A loop glutamate with a leucine beside it marks this site on a bacterial mRNA interferase, where charged groups, nonpolar side chains and exposed backbone lie close together. All structures and binding outcomes here are a model's predictions, and none comes from an experiment.

Target sequence: MRRGEIYLVNFGKKYNSEFGKIRPALIIQNDVANRNIDKVAFKGVTVMPMTSNSSGGDLRVKVLKRGNLEQTSEICINELCTLDVSRIELTVPLTTLSEEEMKEVETKLTKHLGL

Starting minibinder, 94 residues: HPRTPAERADDRRVSALARDLYDGLAAGRVDAAELRRALEEIVAQLERMGDENNAYVIRVLLNMARKEEPITPKAREGYLFALRNLMRRIAARQ

Co-folded model of the target and the binder:
Amino acid sequence: MRRGEIYLVNFGKKYNSEFGKIRPALIIQNDVANRNIDKVAFKGVTVMPMTSNSSGGDLRVKVLKRGNLEQTSEICINELCTLDVSRIELTVPLTTLSEEEMKEVETKLTKHLGL
Amino acid sequence: HPRTPAERADDRRVSALARDLYDGLAAGRVDAAELRRALEEIVAQLERMGDENNAYVIRVLLNMARKEEPITPKAREGYLFALRNLMRRIAARQ
Repeated sequence: MRRGEIYLVNFGKKYNSEFGKIRPALIIQNDVANRNIDKVAFKGVTVMPMTSNSSGGDLRVKVLKRGNLEQTSEICINELCTLDVSRIELTVPLTTLSEEEMKEVETKLTKHLGL
Repeated sequence: HPRTPAERADDRRVSALARDLYDGLAAGRVDAAELRRALEEIVAQLERMGDENNAYVIRVLLNMARKEEPITPKAREGYLFALRNLMRRIAARQ
């Protein structure tokens, strides 16, 4: 997997959650981290979940349906999280962000984090 | 909440479908048409059970399978991975 790819991810995290929700998510961590995932005890992957519920605004980045992303969706900048790599459900991405889309993500994330 | 006997029977049915497809793929006995038909049956069973999360994953896999003929070694590994994950998720709720 590489930075900018969108995968199906299992977000079930609650104590009593049996299987959680499966949503598309953007891989946002750098490719150094991606290449070294097997060299660490916690195999964490930092992702941003996506939703088909459109709201727009400074915390959302729109991604039109394409490839195996079958619904136009928004990346949720403020829901960035790190999950165990075993939560990635498939070996191939649904699609990949364009450079323009990734730049929009980076801009909104930087502003959200106050950087 | 504990699963009912009917829900456990549905779990066994979808696990058997997934196991049969898994074993056939691993043995090289499944062509692309058989793969698509088996995935369609698994999706239908999951939808009938109301298992929307697992149905979503397998439906994405089916759409990938519809775009590819023949089954490459890399694609086979991906199908086996997804089917094993499905069977593990079903087993974990028993």

That pair is the target's Glu89 and Leu90. The binder's fourth helix runs past them toward target Phe19, while its third helix stretches from target Ile22 across Leu8 to Asn68 and Glu70. Each variant is compared with the parent sequence, meaning the best design so far, and every change is in the binder.

Tryptophan in place of Val60, with phenylalanine in place of Arg89, is predicted to weaken binding greatly. In the parent sequence, Val60 rests against target Leu8 and Leu90, and Arg89 forms a salt bridge with target Glu89. The variant cannot be placed reliably on the target. Crowding by the indole and loss of the charge pair are both plausible causes.

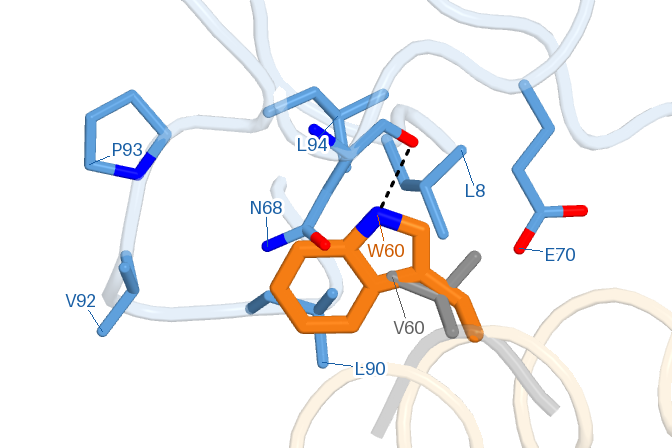
Tryptophan (orange) in place of Val60 (gray), with target residues including Leu8, Asn68, Leu90 and Leu94 in blue. Dashes in these pictures mark polar contacts in a single prediction; the text counts only contacts that most of the models share.

With glutamate in place of Asn53 and tyrosine in place of Ala82, predicted affinity is far lower. Asn53 hydrogen-bonds to the target backbone at Gly20 and Ile22, while Ala82 grazes target Glu89 and Leu90. Either larger side chain might fit poorly, but the modelled complex is too uncertain to tell.

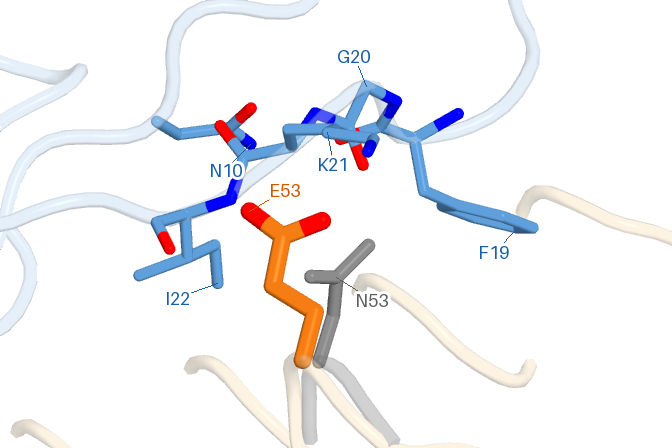
Glutamate in place of Asn53, overlaid on the parent's pose near target Gly20, Lys21 and Ile22.

Glutamine in place of Lys67, leucine in place of Ala82 and tyrosine in place of Arg89 together lower predicted affinity sharply. Lys67 normally donates a hydrogen bond to target Asn68, and tyrosine cannot reproduce arginine's salt bridge to target Glu89. No dependable binding geometry emerges, and the three effects cannot be separated.

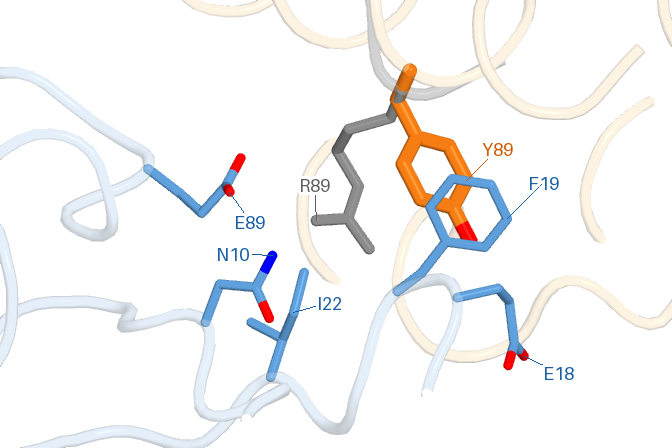
Tyrosine in place of Arg89, superimposed on the parent's pose beside target Phe19, Ile22 and Glu89.

Glutamate in place of Phe81 is predicted to weaken binding. The ring, on the fourth helix, covers target Glu89, Leu90 and Thr91, whereas glutamate only brushes Thr91. Binder Leu61 gains contact with target Leu90, but binder Val57 and Asn85 lose their contacts with target Glu89. A carboxylate probably suits this partly nonpolar, already acidic patch poorly.

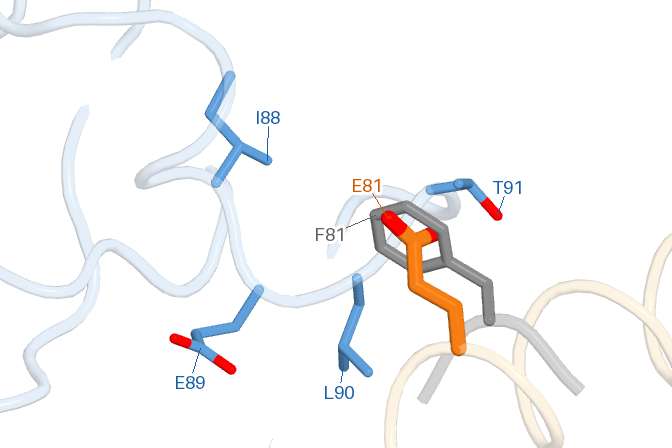
Glutamate in place of Phe81, facing target Ile88, Glu89, Leu90 and Thr91.

Predicted affinity is lower with leucine in place of Asn53, on the third helix. Leucine touches target Lys21, but its side chain cannot make asparagine's hydrogen bonds to the Gly20 and Ile22 backbone. Contacts also shift along the helix, with binder Arg59 engaging target Endpoint Glu70 as binder Asn63 releases it. Since leucine and asparagine are similar in size, the missing polar group is the likely cause.

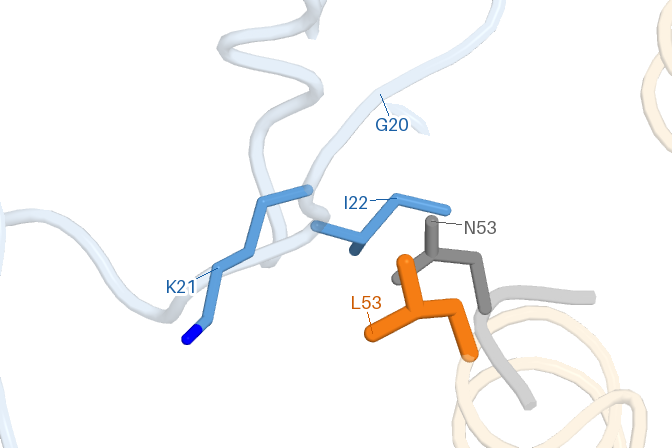
Leucine in place of Asn53, next to target Gly20, Lys21 and Ile22.

Combining asparagine in place of Phe81 with leucine in place of Arg89 is predicted to weaken binding severely. Both new side chains scarcely reach the target, so the ring's packing and the salt bridge to target Glu89 disappear together. Backbone hydrogen bonds from binder Asn53 to target Ile22 and from binder Asn85 to target Glu89 go too, suggesting a wider loosening.

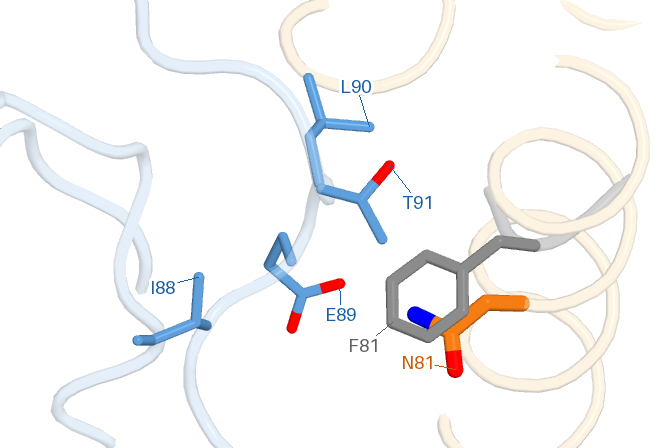
Asparagine in place of Phe81, with the target loop from Ile88 to Thr91.

Lysine in place of Asn85 is predicted to strengthen binding. From the fourth helix, asparagine hydrogen-bonds to the backbone of target Glu89. Lysine instead lies along that residue and reaches the backbone of target Ser86 and Ile88. Its length probably helps by delivering a charged amino group to carbonyl oxygens farther along the loop. This variant becomes the parent sequence.

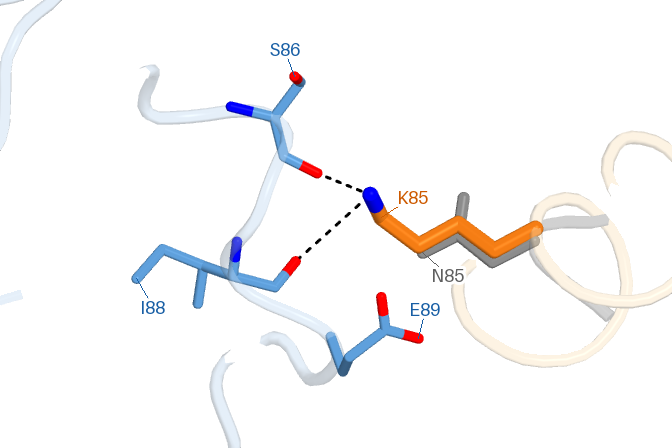
Lysine in place of Asn85, alongside target Ser86, Ile88 and Glu89.

With aspartate in place of Asn53 and glutamate in place of Met64, predicted affinity is higher. Aspartate keeps the hydrogen bond to the backbone of target Ile22, and glutamate turns methionine's packing against target Asn68 into a hydrogen bond while still touching target Val92. Binder Tyr56 gains hydrogen bonds to the target backbone at Asn68 and Glu70, although binder Val57, Val60 and Asn63 give up contacts. The new polar network may explain the gain, but neither change can be credited alone. Both are carried forward.

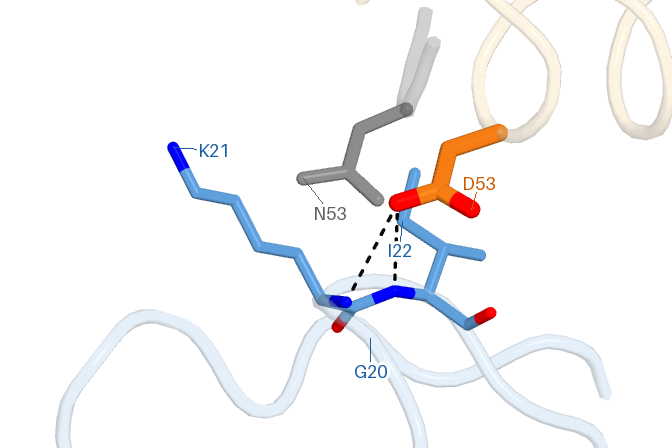
Aspartate in place of Asn53, near target Gly20, Lys21 and Ile22.

Tryptophan in place of Asp53 lowers predicted affinity. The indole spreads over target Lys21, Ile22 and Arg23, but the hydrogen bond to the Ile22 backbone is gone. As with leucine here, nonpolar contact seems a poor substitute for a short side chain that pairs with the backbone.

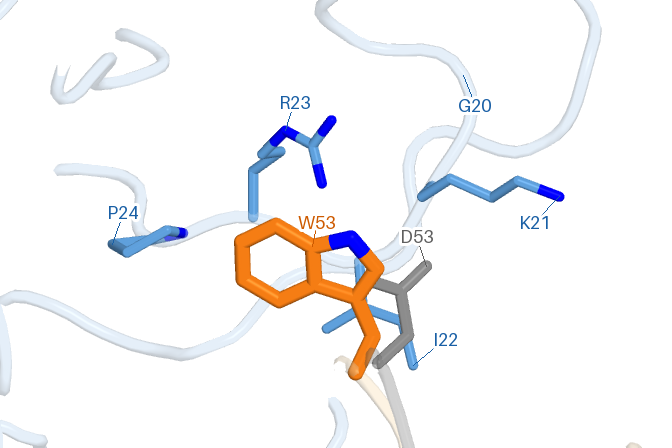
Tryptophan in place of Asp53, with the target segment from Gly20 to Pro24.

Methionine in place of Leu17, serine in place of Asn54 and glycine in place of Ala82 are together predicted to strengthen binding. Position 17, on the first helix, has no lasting target contact either way. Serine drops asparagine's faint contact with target Ile22, and glycine, like alanine, skims target Glu89 and Leu90. Binder Val57 regains contact with target Glu89, so smaller neighbours may let the helices settle, though the contacts explain little. All three changes join the parent sequence.

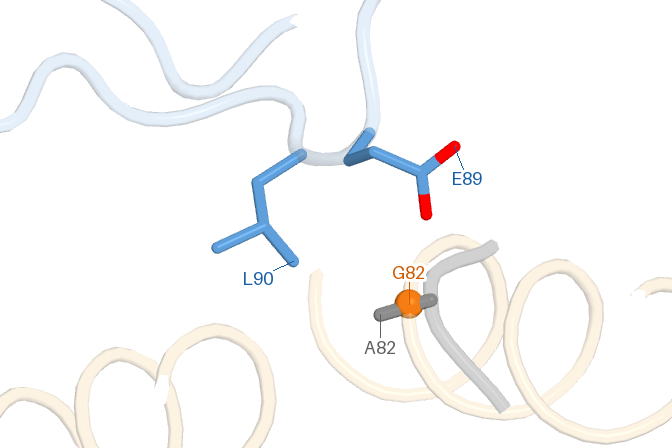
Glycine in place of Ala82, opposite target Glu89 and Leu90.

Glutamine in place of Arg93 leaves predicted affinity about the same. Arginine, at the end of the fourth helix, leans on target Phe19, while glutamine makes no persistent contact. This peripheral interaction appears dispensable, and the parent sequence keeps Arg93.

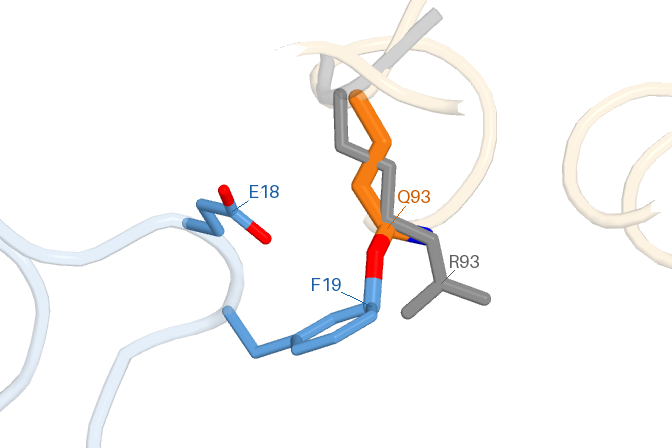
Glutamine in place of Arg93, shown with target Glu18 and Phe19.

With leucine in place of Phe81, predicted binding is essentially unchanged. Leucine only grazes target Glu89 and Thr91 and lacks the ring's contact with Leu90, while binder Lys85 picks up a hydrogen bond to the backbone of target Ile88. Set beside the glutamate result, this suggests that nonpolar character matters more here than the ring itself. Phe81 stays.

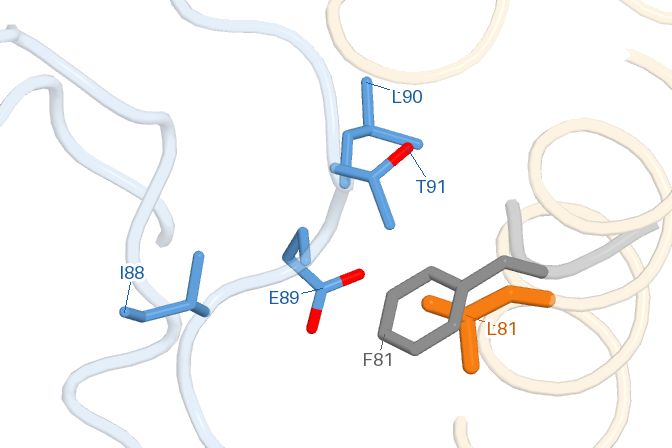
Leucine in place of Phe81, beside target Ile88, Glu89, Leu90 and Thr91.

A variant with glutamate in place of Val57, tyrosine in place of Arg59 and glutamate in place of Arg93 has far lower predicted affinity. In the parent sequence, Val57 nestles among target Leu8, Ile22, Glu89 and Leu90, Arg59 pairs with target Glu70, and Arg93 meets target Phe19. The variant has no trustworthy modelled arrangement. Burying an acid near target Glu89 and removing a salt bridge could each contribute.

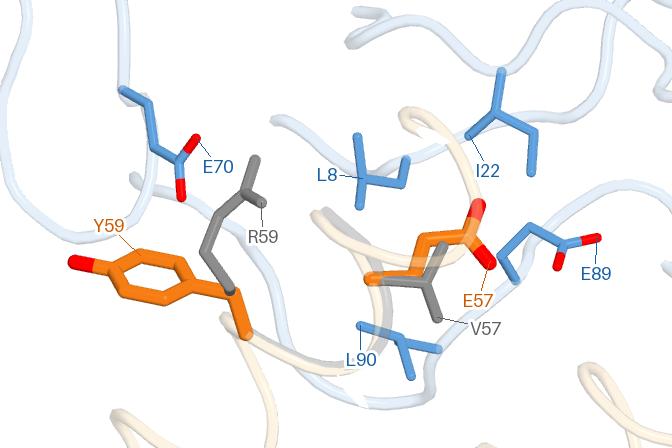
Glutamate in place of Val57 and tyrosine in place of Arg59, overlaid on the parent's pose with target Leu8, Ile22, Glu70, Glu89 and Leu90.

Leucine in place of Arg13, leucine in place of Ser15 and proline in place of Ala32 make little difference to predicted affinity. These positions on the first and second helices have no sustained contact with the target before or after, which probably explains the result. The changes are not kept.

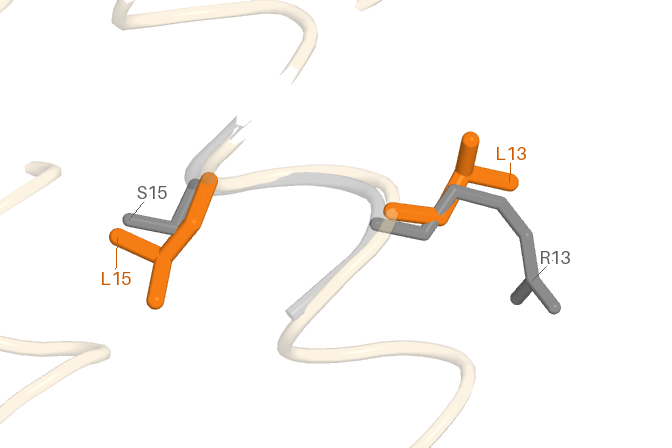
Leucine in place of both Arg13 and Ser15, with no target residue near enough to draw.

Tryptophan in place of Val57 is predicted to weaken binding greatly. It still touches target Ile22, Glu89 and Leu90 but loses valine's contact with Leu8, and the salt bridge between binder Arg89 and target Glu89 breaks. This central space seems too small for an indole, whose bulk may disturb the neighbouring helix's interactions.

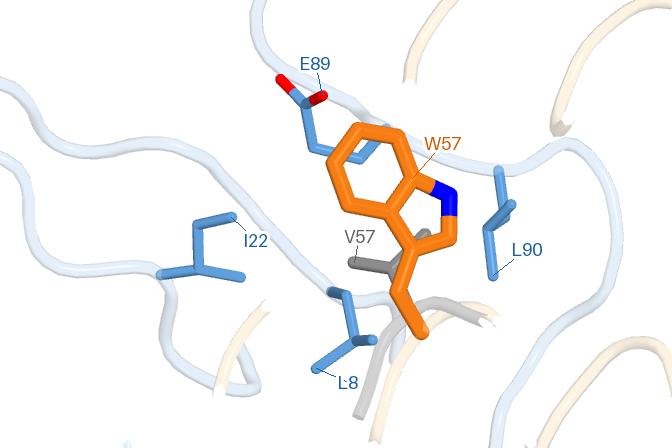
Tryptophan in place of Val57, among target Leu8, Ile22, Glu89 and Leu90.

With glutamate in place of Asp51, glutamate in place of Arg59 and valine in place of Leu61, predicted affinity is lower. Loop position 51 stays clear of the target, and valine retains leucine's contact with target Leu90. At position 59, a salt bridge with target Glu70 gives way to adjacent negative charges. Repulsion is the likeliest explanation, although that change is not tested alone.

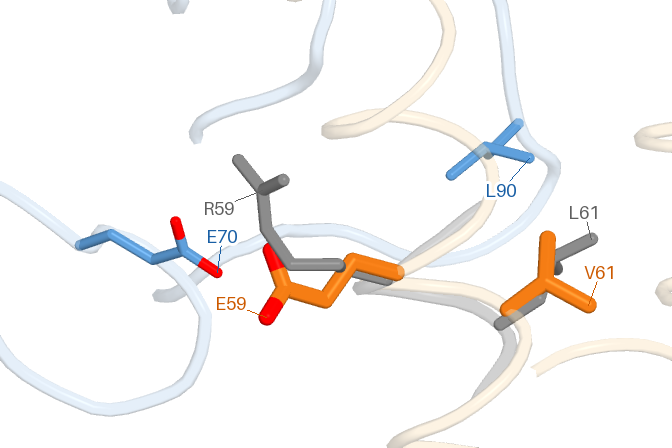
Glutamate in place of Arg59 and valine in place of Leu61, with target Glu70 and Leu90.

Tryptophan in place of Asp51, leucine in place of Val57 and methionine in place of Val60 bring a large drop in predicted affinity. Position 51 remains off the interface. Leucine loses valine's contacts with target Leu8 and Ile22, while methionine extends to target Leu8 and Glu70. Binder Lys85 gains a salt bridge to target Glu89, but binder Tyr56 and Asn63 lose their hydrogen bonds to the target's Asn68 loop. The added bulk may push the third helix out of position.

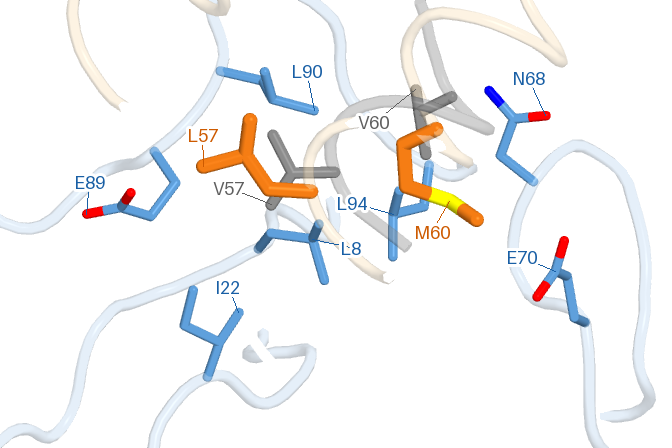
Methionine in place of Val60 and leucine in place of Val57, amid target Leu8, Ile22, Asn68, Glu70, Glu89 and Leu90.

The best design overall, predicted to bind far more strongly than the start, is: HPRTPAERADDRRVSAMARDLYDGLAAGRVDAAELRRALEEIVAQLERMGDEDSAYVIRVLLNEARKEEPITPKAREGYLFGLRKLMRRIAARQ

It carries Met17, Asp53, Ser54, Glu64, Gly82 and Lys85, and its interface is modelled with confidence.

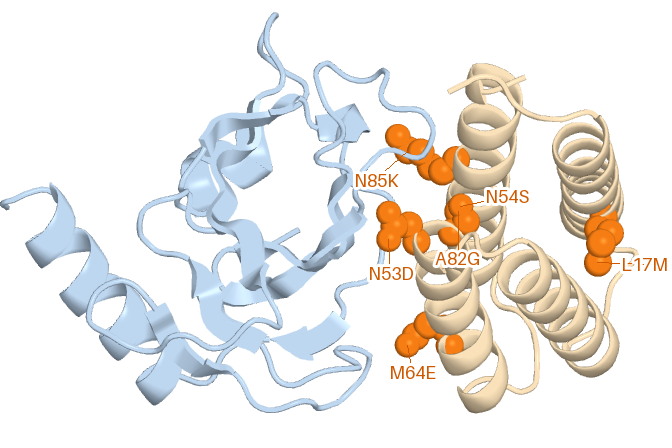
The final complex, with the target pale blue, the binder pale orange and side chains that differ from the start as orange spheres.

Against this target, the predictions favor a compact nonpolar centre. Binder Val57 and Val60, helped by Leu61, cover the target surface formed by Leu8, Ile22, Leu90 and Leu94. Binder position 81 suits phenylalanine or leucine, and position 82 appears to prefer a small residue, though it changes only in combination.

Around that centre, the predictions favor polar groups of matching reach. A short aspartate or asparagine at binder position 53 meets the backbone of target Ile22, and binder Lys85 reaches the backbone of target Ser86. Binder Tyr56, Asn63 and Glu64 hydrogen-bond to the target's Asn68 loop, while binder Arg59 and Arg89 pair with target Glu70 and Glu89, respectively.

The predictions argue against bulk at binder position 57, nonpolar side chains at 53 and an acid at 81. On the less direct evidence of combined changes, they also discourage enlarging binder Val60 or giving up the arginines that face the target's glutamates.